# Fitting a nanobody to cytochrome c biogenesis protein CcdA

The nanobody covered a largely helical surface of its target, cytochrome c biogenesis protein CcdA. There, nonpolar side chains lay among lysines and acidic residues, next to the target's C-terminal tail.

Target sequence: MKTYIQISTTTETKEQAQKIAQFLVEKKLAACVQINGPIESTYRWKGKVETSNEWLCLIKTREDLFDIVEAAIKKMHSYETPEIIAVQIIKGSKEYLNWLDAETDNL

Starting nanobody: QLQLVESGGGLVQAGGSLRLSCTASGSVGAMGWFRQGPGKEREFVAYIFVDDNDGYYADSVKGRFTISRDNAKNTLYLQMNSLKSEDTAVYYCAAYALSLNGRRVWGKGTRVTVSS

Here is the predicted structure of the unmutated complex.
């Protein structure tokens, strides 16, 4: 049974998000990357509460590609500890999931 | 049908080095290494795209392992340095098949044992 996921990560700039999105789609590691931003993030980092503007990437892919996608994001990401989390896509339209499969065949 | 043949595994002392090889019988767009330790699930080690000189690594092996490819020999390499007992595993070569729903094609694996 195939499992699909949406991976989220955030970047400091839109250009960084665009580079991640372009790479993942071109290499067929993701079918689609949606970029939303700017978003305002509040978080604790090294003992201080910080607020910053970020750009959110929503990455649609297969679960079995998670580890490769994670490695790619970490290589391209400017953050020491980037957000890289996945949620399972429980249901999707048949046509959309068929398309997702087709666009993540990377050979 | 695409086939992947690994070699280079063996017994090595902690701190030592090994180089694994994997030869593909046909065209691939990307190749990588996975490993499965005793009682563990198979885990990602490293990946490389045929059109890219850069390797992509799991955190556990960064700085110690180097993935590379010899295009003339259609062969993938994994140079493993500063080996630790935790690196003991069967190492599998993998490639993504273009025509079969994007499923990975696996080699039979080569065993690496790191002794103290």
């Amino acid at each position: 049974m195939k499992t699909y996921i949406q991976i989220s990560t955030t970047t400091e700039t839109k250009e960084q998000a665009q580079k991640i999105a372009q790479f993942l789609v071109e290499k067929k590691l993701a079918a689609c990357v949606q970029i939303n931003g700017p978003i305002e993030s509040t978080y604790r980092w090294k003992g201080k509460v910080e607020t910053s503007n970020e750009w959110l990437c929503l990455i649609k892919t297969r679960e079995d590609l998670f580890d490769i996608v994670e490695a790619a994001i970490k290589k391209m990401h400017s953050y020491e500890t980037p957000e890289i989390i996945a949620v399972q896509i429980i249901k999707g339209s048949k046509e959309y999931l068929n398309w997702l499969d087709a666009e993540t065949d990377n050979l | 049908q695409l086939q992947l043949v690994e070699s280079g595994g063996g017994l090595v002392q902690a701190g030592g080095s090994l180089r694994l090889s994997c030869t593909a019988s046909g065209s691939v767009g990307a190749m990588g290494w996975f490993r499965q330790g005793p009682g563990k699930e198979r885990e990602f080690v490293a990946y490389i795209f045929v059109d890219d000189n850069d390797g992509y690594y799991a955190d556990s092996v960064k700085g110690r392992f180097t993935i590379s490819r010899d295009n003339a020999k259609n062969t993938l390499y994994l140079q493993m340095n500063s080996l630790k007992s935790e690196d003991t595993a069967v190492y599998y070569c993998a490639a993504y098949a273009l025509s079969l729903n994007g499923r990975r094609v696996w080699g039979k694996g080569t065993r690496v044992t790191v002794s103290s």

Every structure and binding outcome described here was computed, not measured. Residues are numbered sequentially along each chain, without an antibody numbering scheme.

Initially, binder F44 and Y47 rested against target I68, while binder F49 and Y56 met target F23. Binder D51 and D59 formed salt bridges with target K27 and K74, respectively. Each variant was made from the best design so far, called the current lead.

## Variant 1: D52P/L98I

Binder D52 grazed target F23 and K27, and binder L98 lay against target L107. Together, the edits were predicted to destabilize the complex. No reliable pose emerged. Proline may have strained its loop, or isoleucine may have fitted poorly, but their effects could not be separated.

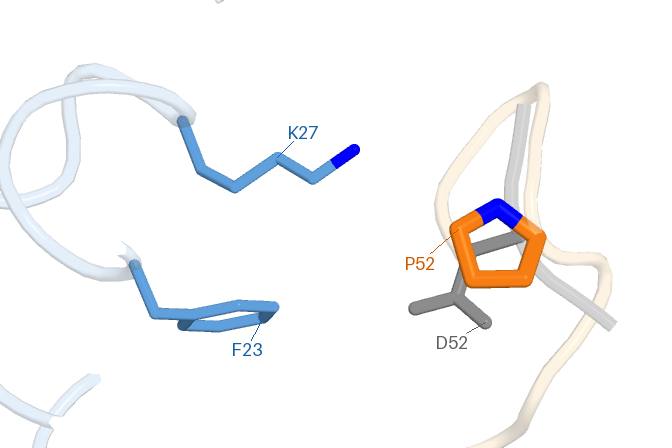
D52P is shown with the old side chain gray, the new one orange, and target F23 and K27 blue. Throughout, dashed lines are the polar contacts of just the one model drawn; the description keeps to bonds found in a majority of the models.

## Variant 2: Y56N

The ring of binder Y56 lay across target F23, A71, A72 and K75. With asparagine in its place, predicted affinity decreased. The binder's placement became uncertain, probably because a short polar side chain could not cover this largely nonpolar patch.

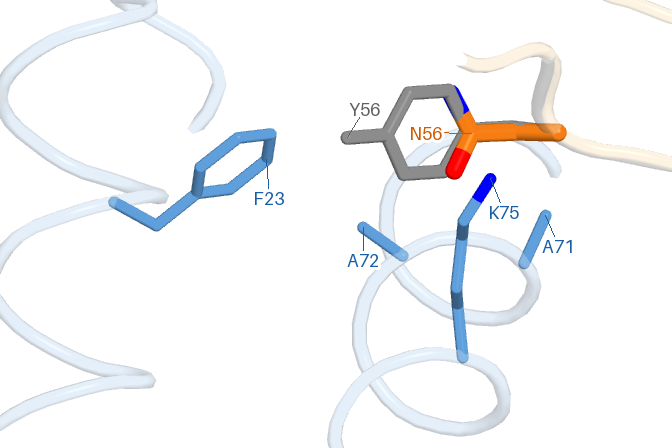
Y56N is overlaid on the earlier pose, beside target F23, A71, A72 and K75.

## Variant 3: D52Y

Tyrosine replaced binder D52, which sat at the fringe of target F23 and K27. The edit was predicted to destabilize the complex. No dependable contacts could be assigned, although added bulk or the loss of negative charge near the lysine could have been responsible.

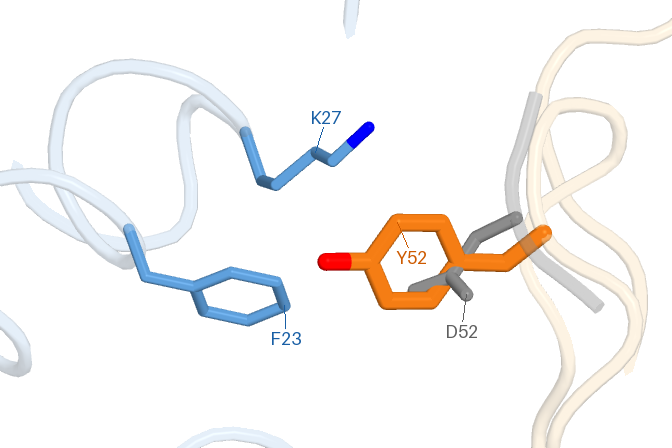
D52Y appears beside target F23 and K27.

## Variant 4: G55Q/A97W

Binder G55 hydrogen-bonded through its backbone to target K75, and binder A97 brushed target D105 and L107. Enlarging both decreased predicted affinity and left the pose unresolved. Either larger side chain might have crowded its surroundings.

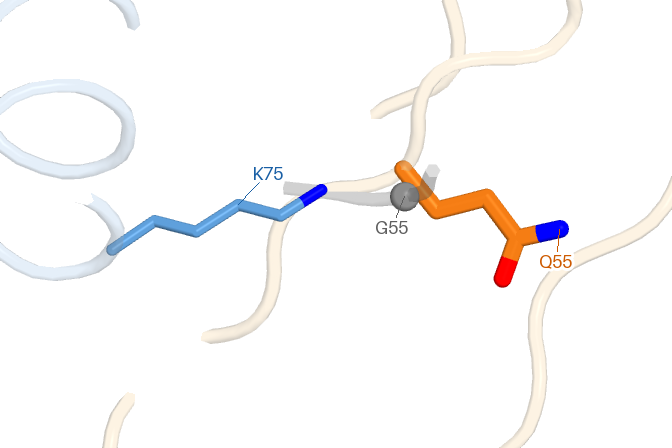
G55Q is drawn with target K75.

## Variant 5: R103D

This edit reversed the charge of binder R103, which had no persistent target contact. Predicted affinity increased, and the variant became the current lead. D103 also lacked a steady partner, so contacts did not explain the gain. A longer-range electrostatic effect was one possibility.

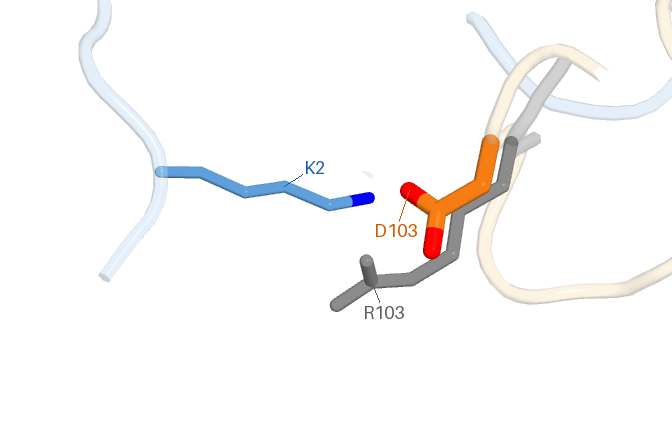
R103D is shown with target K2.

## Variant 6: Y96W

In the current lead, binder Y96 leaned on target L107. Tryptophan left predicted affinity essentially unchanged and was not retained. It packed against target L65 and I68 instead, while binder F49 lost contact with target F23, suggesting that gains and losses cancelled.

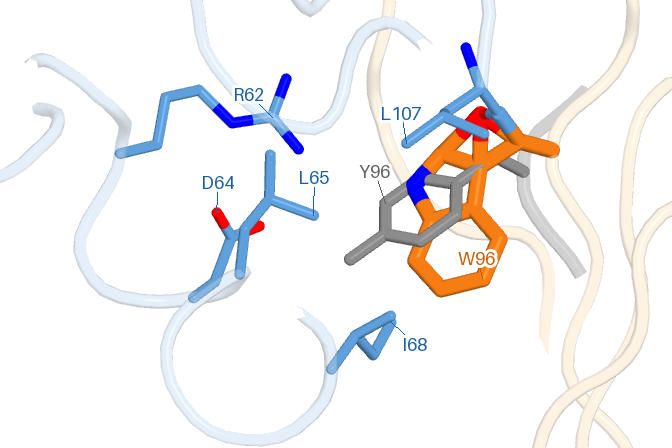
Y96W appears with target R62, D64, L65, I68 and L107.

## Variant 7: D52W/G102D

Binder D52 now formed a salt bridge with target K27, while binder G102 skimmed target D105. Replacing both was predicted to destabilize the complex severely. No trustworthy pose remained. Tryptophan could not preserve the salt bridge, and the new aspartate may have repelled target D105, but neither effect was isolated.

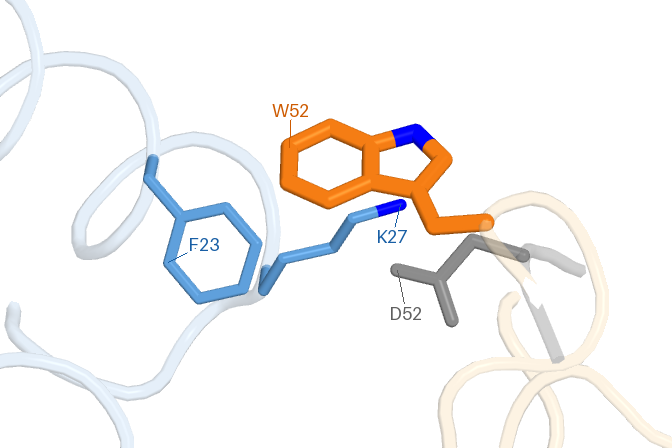
D52W is drawn beside target F23 and K27.

## Variant 8: Y96R/G102N

Both edited binder residues faced the target's tail, Y96 against L107 and G102 just reaching D105. The pair was predicted to stabilize the complex and was carried forward.

R96 packed against target D105 and formed a salt bridge with it. N102 hydrogen-bonded to the backbone of target A102 and paired backbone to backbone with target N106. Loops often leave backbone groups exposed, so polar partners plausibly suited this tail, although neither edit could be credited alone.

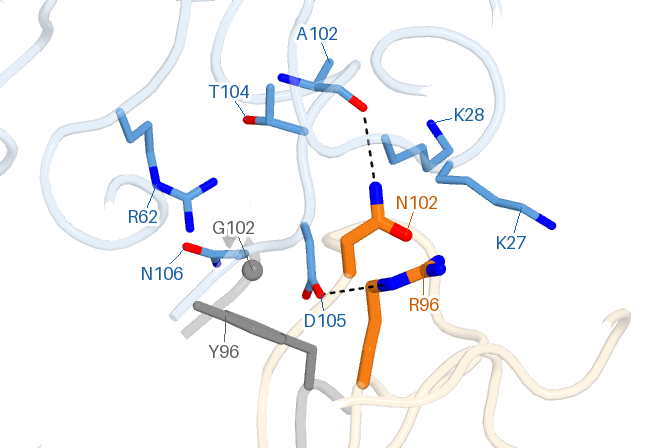
Y96R/G102N is shown with target K27, K28, R62, A102, T104, D105 and N106.

## Variant 9: D52Y

Tyrosine again replaced binder D52, this time in a lead where the aspartate was paired with target K27. Predicted affinity decreased sharply. The ring packed against target F23 and K27, but the salt bridge disappeared, as did a hydrogen bond from binder Y47 to target D105. Packing apparently could not substitute for complementary charge here.

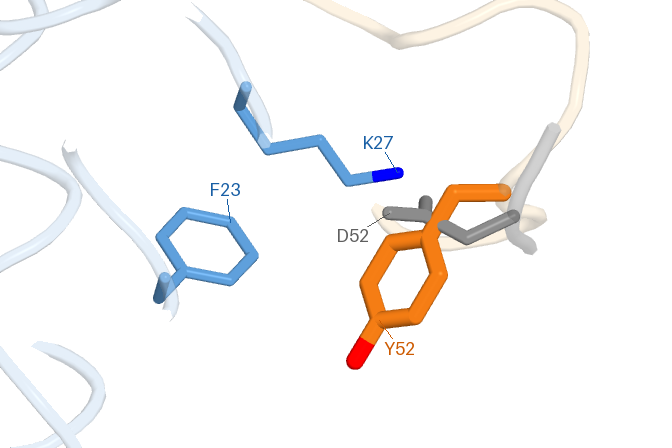
D52Y is pictured with target F23 and K27.

## Variant 10: F49I

Binder F49 spanned target F23, K27 and L29. Exchanging it for isoleucine was predicted to destabilize the complex. I49 reached only K27, and new packing between binder R96 and target N106 did not compensate. The position seemed to need the ring's reach as well as its nonpolar character.

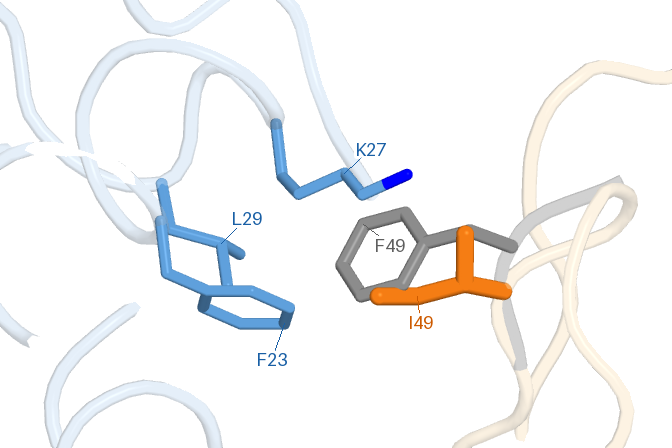
F49I appears with target F23, K27 and L29.

## Variant 11: Y47P/D51Q

Binder Y47 rested on target I68 and hydrogen-bonded to target D105, while binder D51 formed a salt bridge with target K27. Predicted affinity decreased when both were replaced.

P47 still touched I68, but Q51 had no lasting partner. The pose shifted, breaking the bond from binder G55 to target K75 and bringing binder R96 near the similarly charged target R62. Lost polar bonds or backbone distortion by proline may have outweighed some new contacts with the tail.

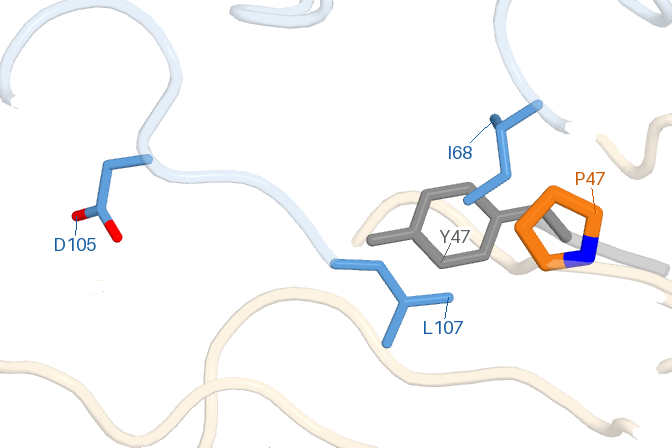
Y47P is drawn with target I68, D105 and L107.

## Variant 12: G55A/R104G

Binder G55 and R104 made backbone hydrogen bonds to target K75 and N106, respectively, and R104 also lay against target L107. The combination was predicted to destabilize the complex. A55 kept its bond, whereas G104 scarcely reached the tail. That pointed toward R104G, without excluding a cost from alanine.

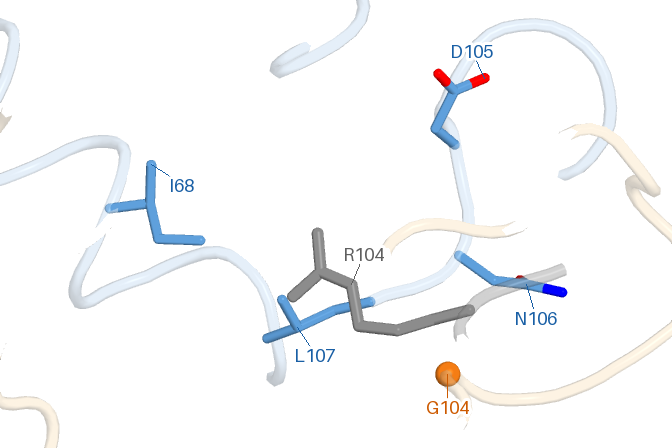
R104G is shown with target I68, D105, N106 and L107.

## Variant 13: F49V

Valine replaced binder F49 over target F23, K27 and L29. Predicted affinity decreased. Like isoleucine, valine retained only K27, and polar bonds from binder Y47, D52 and R104 were also lost. The aromatic ring may therefore have helped seat the wider interface.

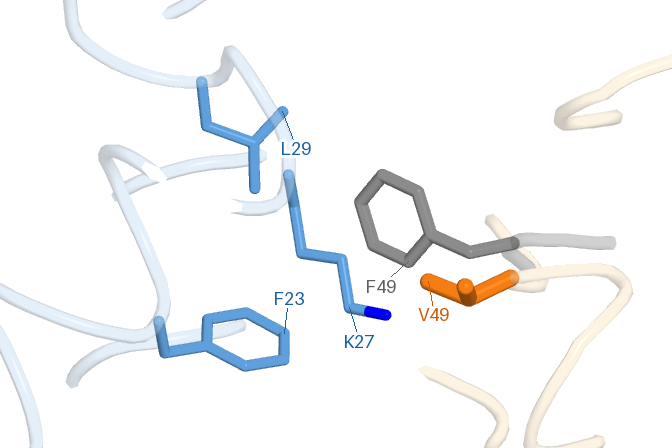
F49V appears beside target F23, K27 and L29.

## Variant 14: R104H

Binder R104 paired with the backbone of target N106 and touched target L107. Histidine was predicted to stabilize the complex and joined the current lead.

H104 preserved the backbone pairing, added a hydrogen bond to the N106 backbone, and packed along target D105, N106 and L107. Binder F34 also gained contact with L107. The compact ring probably fitted the tail more snugly than the long, flexible arginine.

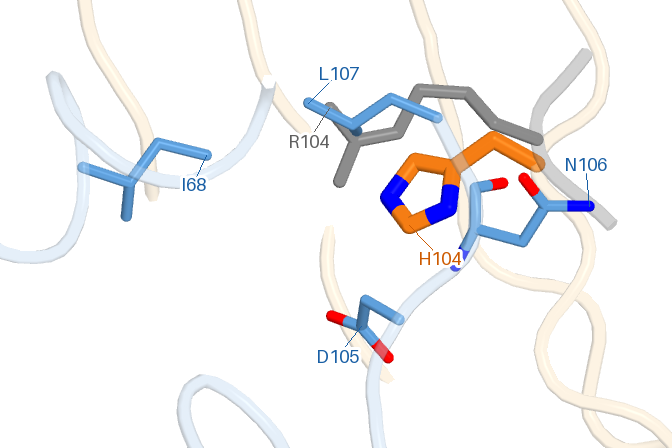
R104H is drawn with target I68, D105, N106 and L107.

## Variant 15: H104Q

Glutamine replaced binder H104, which lay along target D105 to L107. The result was a decrease in predicted affinity. The binder shifted, Q104 merely grazed target I68, and binder F34 and Y47 lost their tail contacts. Since glutamine can also form hydrogen bonds, histidine's shape likely mattered.

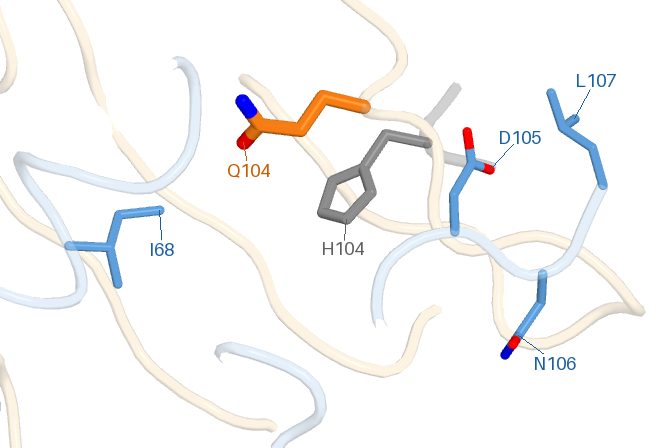
H104Q appears with target I68, D105, N106 and L107.

## Variant 16: G29R

Binder G29 had no consistent contact with the target. Arginine increased predicted affinity, making this variant the current lead.

R29 hydrogen-bonded to the backbone of target K27, packed against K28 and formed a salt bridge with D105. Binder N102 exchanged its bond to target A102 for one to D101 and lost contact with target K28, while binder Y47 released D105. Arginine's ability to span separate target segments probably outweighed those losses.

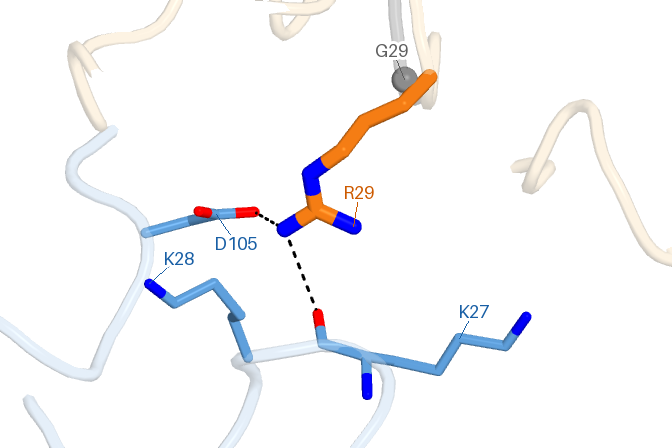
G29R is shown with target K27, K28 and D105.

## Variant 17: D54E

Binder D54 rested against target K75. Lengthening it to glutamate made no appreciable difference to predicted affinity, so the current lead stood. E54 kept the packing and added a salt bridge with K75, whose benefit may have been offset by the cost of desolvating and ordering flexible side chains.

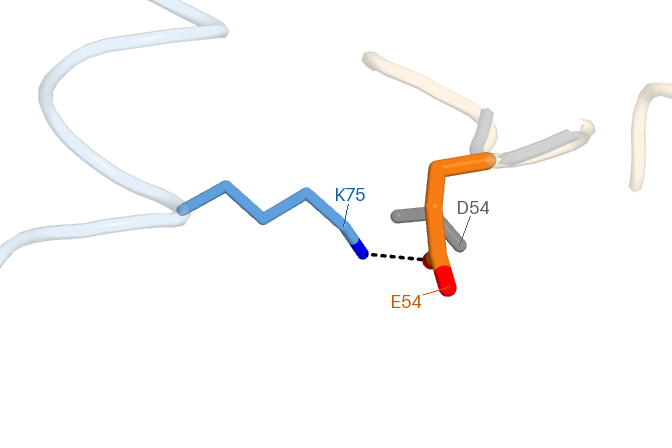
D54E is drawn beside target K75.

## The resulting design

The best design carried G29R/Y96R/G102N/R103D/R104H, and its predicted affinity was far higher than that of the starting nanobody.

Final sequence: QLQLVESGGGLVQAGGSLRLSCTASGSVRAMGWFRQGPGKEREFVAYIFVDDNDGYYADSVKGRFTISRDNAKNTLYLQMNSLKSEDTAVYYCAARALSLNNDHVWGKGTRVTVSS

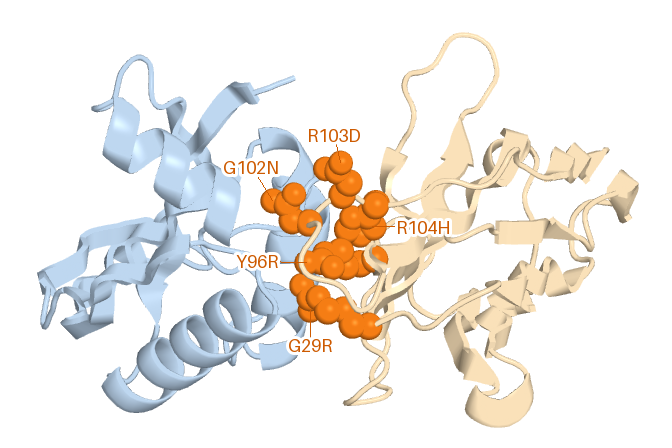
The final complex is shown with the target pale blue, the binder pale orange, and side chains that differ from the start as orange spheres.

## What this target wants from a binder

On the helical face, the predictions favored aromatic side chains: binder F49 over target F23, K27 and L29, and binder Y56 over target F23, A71, A72 and K75. Binder F44 and Y47 covered target I68, although neither was tested alone. Acidic residues suited the neighborhood of target K27, with clearer evidence for binder D52 than for D51.

At the tail, the predictions favored arginines at binder positions 29 and 96 facing target D105, together with asparagine at 102 and histidine at 104 bonding to the target backbone. R96 and N102 were introduced only as a pair. Aspartate was preferred to arginine at binder 103, where it eventually hydrogen-bonded to target N106.

The predictions argued against shrinking binder F49 or Y56, making D52 aromatic, or exchanging H104 for glutamine. Prolines at binder 47 or 52 and replacements for G55 also warranted caution, although each appeared only alongside another edit.